# Designing a minibinder for a bacterial DUF3052 domain-containing protein

Target sequence: MLDALAKKLQIKPESRVLVLDAPDGYTDGLAPLPEGAVLSTTAKGTFDVVHLFVREAKDLAKKAPRALAAVREGGVLWISYPKKSSGVKTDITRDHGWDVVEEAGWGPVSQVSIDDTWSALRWKPEATVTRKAGSKVAPDTRATTTKSSSA

Starting binder: SNYTEEEFEEYFDDSFDDDTVETVRKRLRKRGIHLSVKELRRLMKEALREFLEEYGIPLDEEQMYTTEELAYVIEFLYEEYLNQ

A model of the two together, with the target as the first chain:
């Protein structure tokens, strides 16, 4: 789909987009961008959308601070990690490996698929997130999950 | 609801990939609940629809579940009705 991925990633017209450590060919897959959007791979200044690719939690710990500093207030932050089905070695899953980002005060708010190899989580400052709890289908387990290890 | 069935299916497949479904399946197996991937996907969709209806929220809202949370919800649905 010509515009499906950029739309998934919330890349809007005129936005400044930072892509860090993406696999070869990723930016070709984003084209065409919305009118006036500009893509950079250099973290100079701040950006409306930041998309960091990491392979392991060790890499995330090294690279997350720069990505977090590069996203503007109210901006969109994506961090991609390999799918288990890709065969790429990783200790990051949907649920685990994110301590450095969470300790910086950010919480995960959605997941999307980038391609057959990569998933991405969207992150926001936790203080800005309204989390729903106490439903008959999804009882109030979220608070205990963030504090309890499931390993 | 604020979405078509097609929009819901696309959102679900995108947000709950094969890794997520298999992890939930393994958690349920440890609790004595044996579901095929197909059966589990059906129950996860049901749970998500009920959640969205209860809160009246659009798709892709800021509500991300862990696999532990998902397994808990599925166990609740499974035990309540003993799905056939």

All structures and binding effects here are computational predictions, with no experimental measurements behind them.

## Trial 1

Q: Say whether M64→V, in a binder loop, raises predicted binding.

A: It doesn't; it lowers it. M64 lies against target R94, P108, V109, S110 and L121, and its backbone hydrogen-bonds to R142. Valine loses both arginine contacts, suggesting that it is too short to fill the site. The starting design remains the baseline.

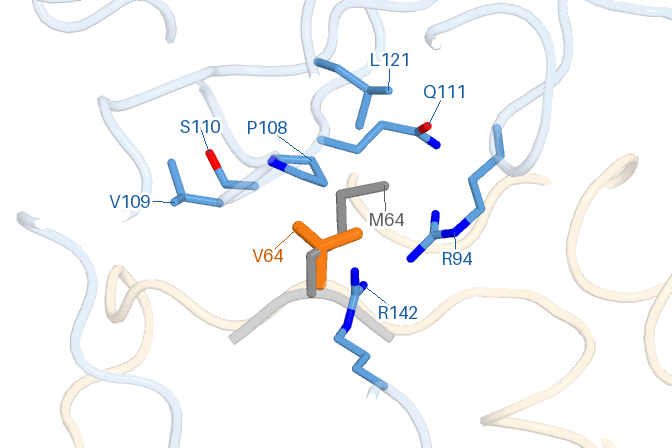
M64→V near target R94, P108, V109 and L121, with the old side chain gray, the new one orange and target residues blue. These views use one predicted model apiece and draw its polar contacts as dashes; the discussion ignores those that don't recur across predictions.

## Trial 2

Q: What is M64→W likely to do to binding?

A: Likely nothing, so the baseline stays. Tryptophan keeps methionine's contacts and adds target Q111, although binder D14 loses its hydrogen bond to target S113. The site appears to accept a larger hydrophobic side chain without rewarding it.

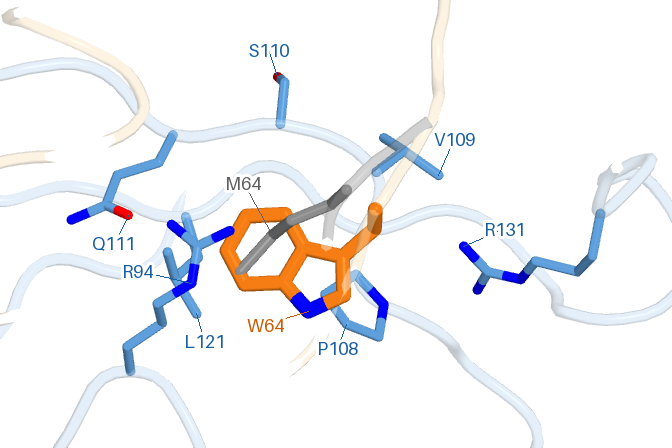
M64→W near target R94, V109, Q111 and L121.

## Trial 3

Q: Is Y65→V, at the next loop position, a predicted upgrade?

A: No, a downgrade. The backbone hydrogen bond to target R94 survives, but binder E50, E54 and Y55 lose contacts with target V137, S135 and A133, respectively. The aromatic ring may help position that part of the interface. The baseline keeps Y65.

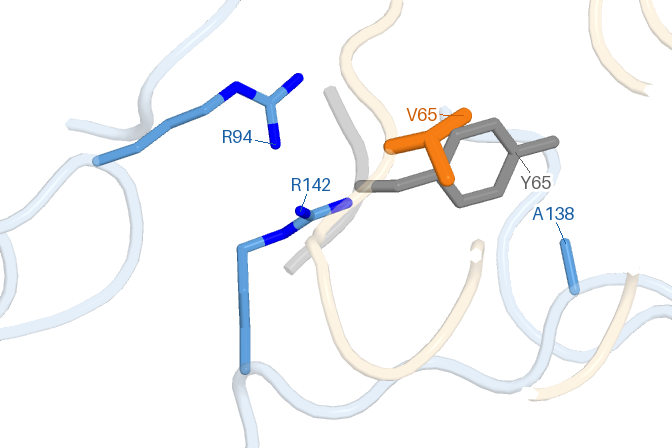
Y65→V near target R94, A138 and R142.

## Trial 4

Q: Is modelled binding tighter or looser after M64→S?

A: Much looser, and the mutation is dropped. Of methionine's target partners, serine retains only P108 and V109. The binder shifts, and its D14 and D17 lose hydrogen bonds to target S113 and S119. Together with valine and tryptophan, this suggests that position 64 needs hydrophobic bulk.

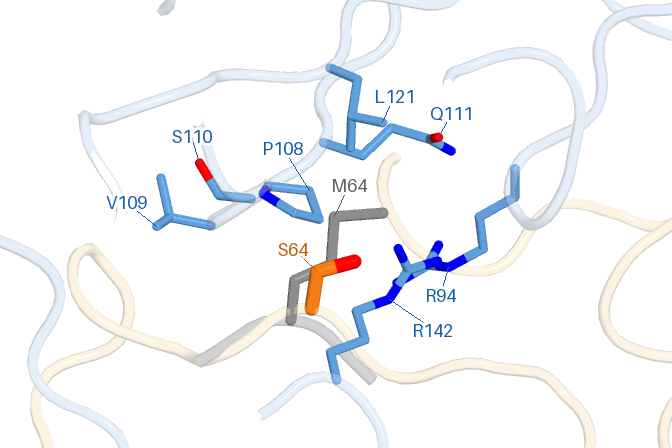
M64→S near target R94, P108, V109 and L121.

## Trial 5

Q: Does E69→R, in binder helix 4, leave predicted affinity intact?

A: No, affinity drops. E69 rests against target T141 and forms a salt bridge with R142, whereas arginine contacts T144 instead. Placing a positive charge near R142 is a plausible cause. The baseline keeps E69.

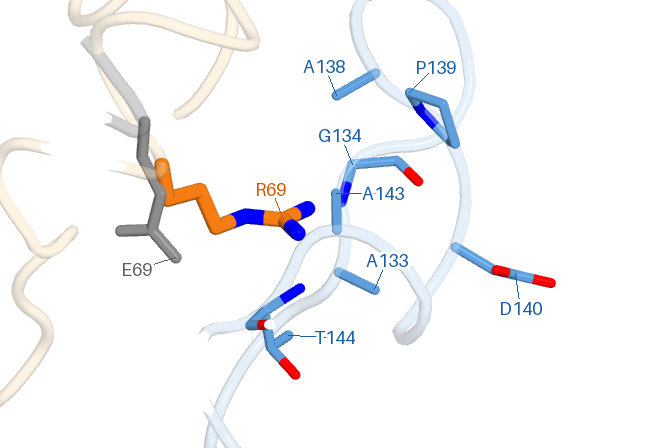
E69→R near target P139, D140 and T144.

## Trial 6

Q: Say whether E68→R, also in helix 4, raises computed binding.

A: It doesn't; binding is flat. E68 only grazes target D95 and T145, and arginine brushes D95 without forming a salt bridge. Binder D14 loses some contacts, at no evident cost. The baseline is unchanged.

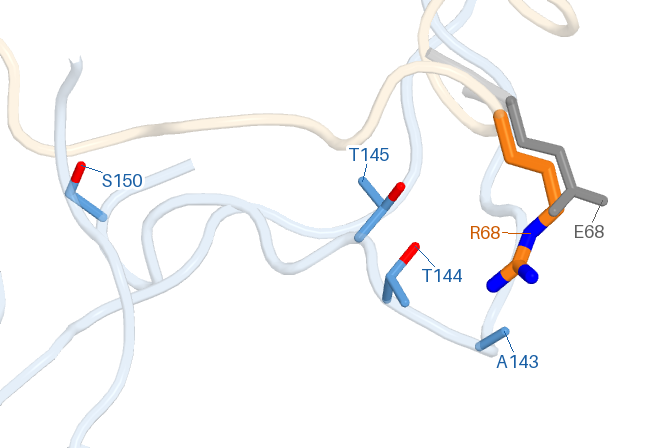
E68→R near target A143, T144 and T145.

## Trial 7

Q: What is E50→Q, in binder helix 3, likely to do to binding?

A: Likely nothing. Glutamate and glutamine have similar shapes and both sit against target V137, a contact that needs no charge. E50 stays.

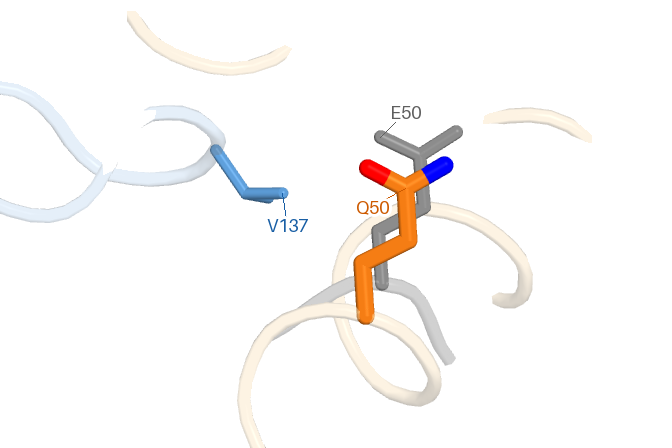
E50→Q beside target V137.

## Trial 8

Q: Is E68→I a predicted upgrade?

A: No, a downgrade, so it is discarded. Like glutamate, isoleucine makes only glancing contact with target D95 and T145, and the local contacts do not explain the result. Since arginine is tolerated, this peripheral helix position may prefer a long polar side chain to a branched hydrophobic one.

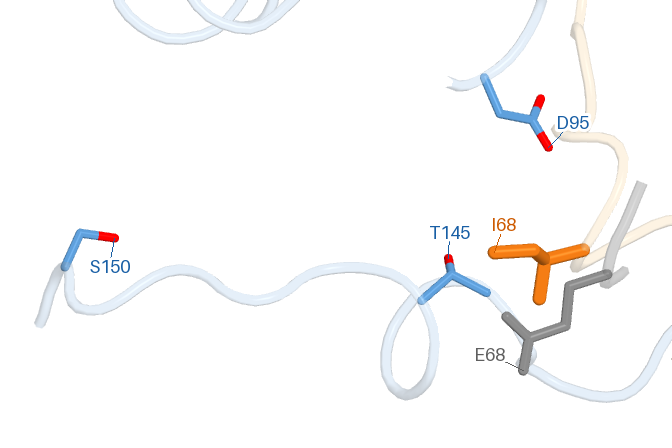
E68→I near target D95 and T145.

## Trial 9

Q: Is predicted binding tighter or looser after F51→Y, in helix 3?

A: Neither, really. Either ring lies against target K132, whose long hydrocarbon stem suits an aromatic partner. The added hydroxyl gains no contact, and the baseline keeps F51.

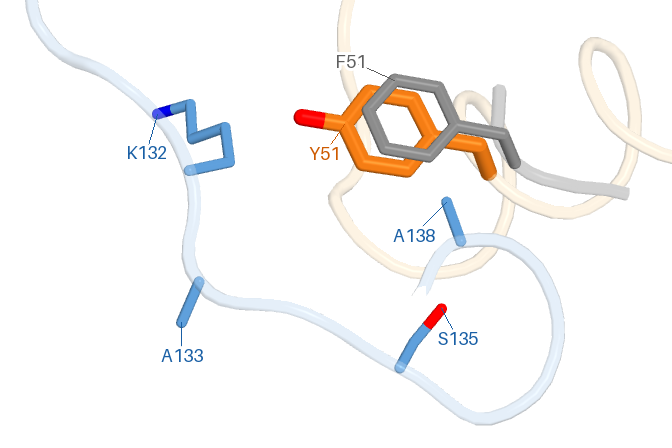
F51→Y near target K132, S135 and A138.

## Trial 10

Q: Does E62→R, in the binder loop before helix 4, leave modelled affinity intact?

A: No, affinity drops. E62 contacts target V109 and forms a salt bridge with K124. Arginine gives these up to touch target S110 and hydrogen-bond to the Q111 backbone, which apparently cannot make up for the lost charge pair. E62 stays.

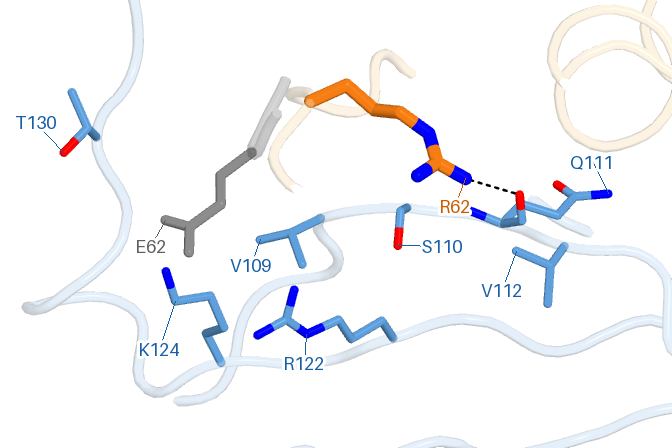
E62→R near target V109, S110, Q111 and K124.

## Trial 11

Q: Say whether T67→L, in helix 4, raises predicted binding.

A: It doesn't; it lowers it. T67 hydrogen-bonds to target D95 through both backbone and side chain. Leucine keeps the backbone bond and adds contact with target R94, but has no hydroxyl to offer the aspartate, which probably explains the decline. The baseline keeps T67.

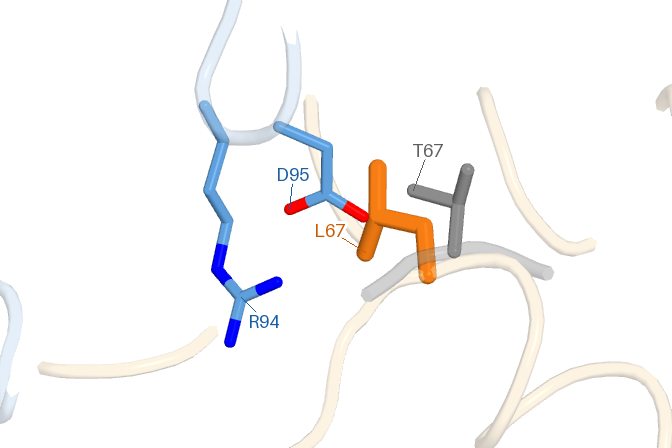
T67→L beside target R94 and D95.

## Trial 12

Q: What is Y55→F, in helix 3, likely to do to binding?

A: Likely enhance it. Y55 contacts target K132 and S135 and hydrogen-bonds to the A133 backbone. Phenylalanine keeps K132 and trades the others for A138. Binder F51 and V73 also gain contacts with target V137 and P139, respectively, while binder E69 loses its salt bridge to R142.

Removing the hydroxyl may let this target loop settle against a more hydrophobic surface, outweighing the lost polar interactions. The Y55→F design becomes the baseline.

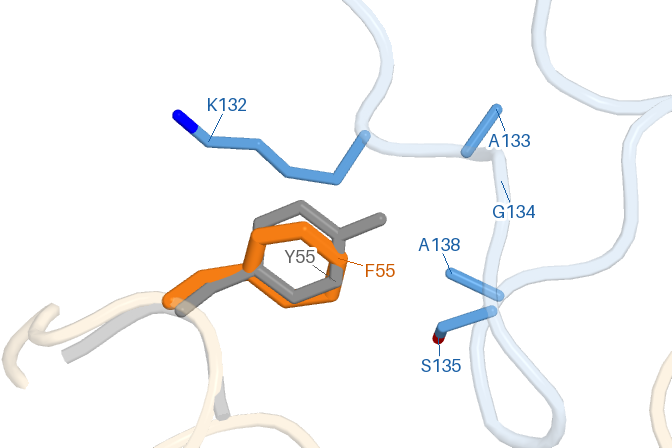
Y55→F near target K132, A133, S135 and A138.

## Trial 13

Q: Is E61→T, in the loop before helix 4, a predicted upgrade?

A: Yes, an upgrade. E61 only skims target V109, and threonine has no lasting target contact, so the benefit seems indirect. Binder D60 gains a salt bridge with target R122, and binder Y65 now lies against target P139 and T141. Threonine may favor a loop shape that presents these neighbors better. The baseline becomes Y55→F + E61→T.

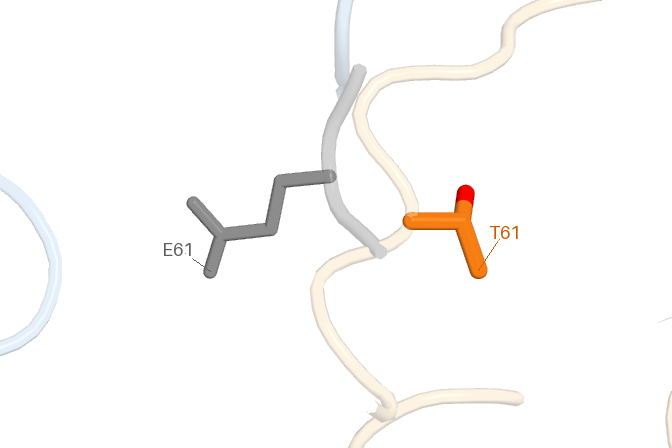
E61→T with the old binder overlaid on the new pose and no target residue close enough to draw.

## Trial 14

Q: Is computed binding tighter or looser after E69→Q?

A: Neither, really. In this baseline, E69 touches target T141 but no longer pairs with R142, so neutralizing it breaks no salt bridge. Glutamine adds contact with target P139 and hydrogen bonds to the D140 and T141 backbones, without a clear benefit. Removing the charge here seems easier to tolerate than the earlier reversal. E69 stays.

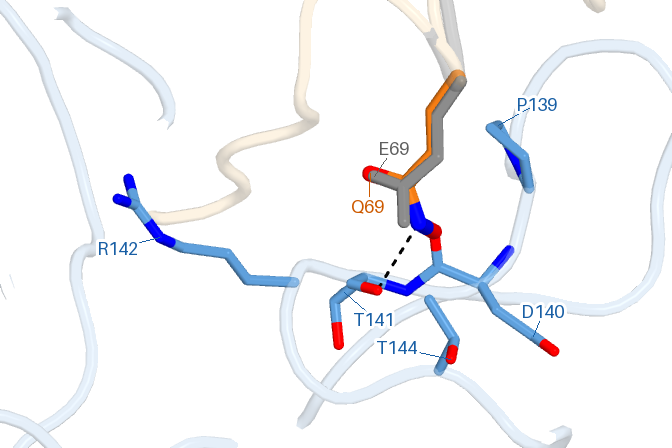
E69→Q near target P139, D140, T141 and R142.

## Trial 15

Q: Does F76→Y, in helix 4, leave predicted affinity intact?

A: Yes, affinity is intact. Both rings rest against target K136, and the hydroxyl finds no new target partner. With nothing gained, the baseline keeps F76.

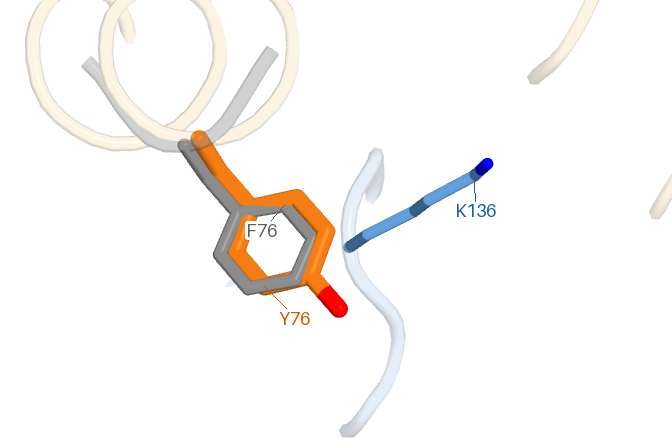
F76→Y beside target K136.

## Trial 16

Q: Say whether F51→E raises modelled binding.

A: It doesn't; it lowers it. F51 now contacts target K132, V137 and A138, whereas glutamate merely grazes S135. Binder E50 also loses a salt bridge with target K136, and F55 loses contact with target A138. Given that tyrosine is tolerated, the ring seems to matter more than a charge complementary to the nearby lysines. F51 stays.

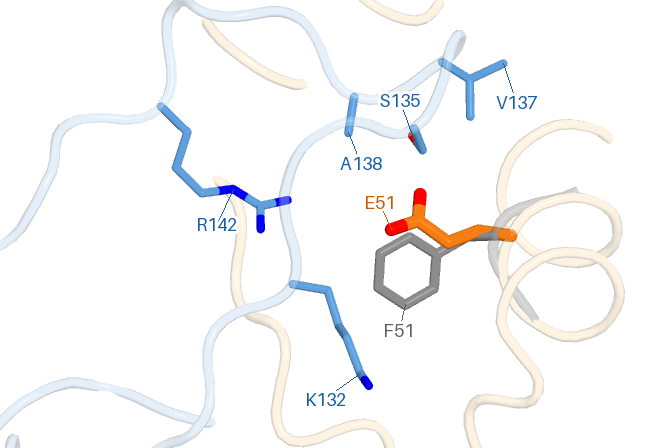
F51→E near target K132, S135, V137 and A138.

## Trial 17

Q: What is D60→L, in the loop before helix 4, likely to do to binding?

A: Likely diminish it, and sharply. D60 forms a salt bridge with target R122, while leucine finds no stable target partner. Binder Q63 and Y65 also lose hydrogen bonds to the backbones of target T130 and K132, suggesting that the aspartate helps hold the whole loop in place. The mutation is not kept.

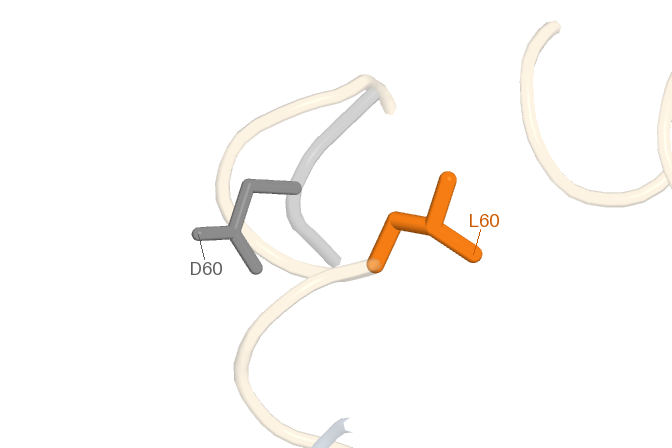
D60→L with the old binder overlaid on the new pose and no target residue close enough to draw.

## The resulting design

The best design overall carries Y55→F + E61→T. It is predicted to bind far better than the starting design, and its interface is modelled with confidence.

Final binder: SNYTEEEFEEYFDDSFDDDTVETVRKRLRKRGIHLSVKELRRLMKEALREFLEEFGIPLDTEQMYTTEELAYVIEFLYEEYLNQ

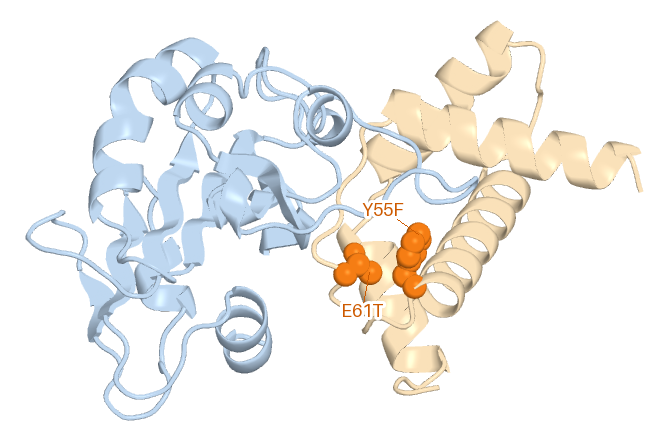
The final complex, with the target pale blue, the binder pale orange and the changed side chains F55 and T61 as orange spheres.

## What this target wants from a binder

The predictions favor a large hydrophobic side chain, methionine or tryptophan, at binder position 64, against target R94, P108–S110 and L121. They also favor aromatic rings at binder 51, 55 and 65, along the target loop from K132 to T141, with phenylalanine preferred to tyrosine at 55.

Around these contacts, the models favor acidic residues at binder 60 and 62, facing target R122 and K124, and threonine at 67 to hydrogen-bond with target D95. Threonine is preferred to glutamate at 61, apparently through its effect on neighboring residues. Binder D14, D17 and D19 supply further polar contacts, though no trial tests them.

Conservative changes at binder 50, 69 and 76 make little predicted difference. The changes to avoid are small side chains at 64, loss of the ring at 51 or 65, arginine at 62 or 69, leucine at 60 or 67, and isoleucine at 68.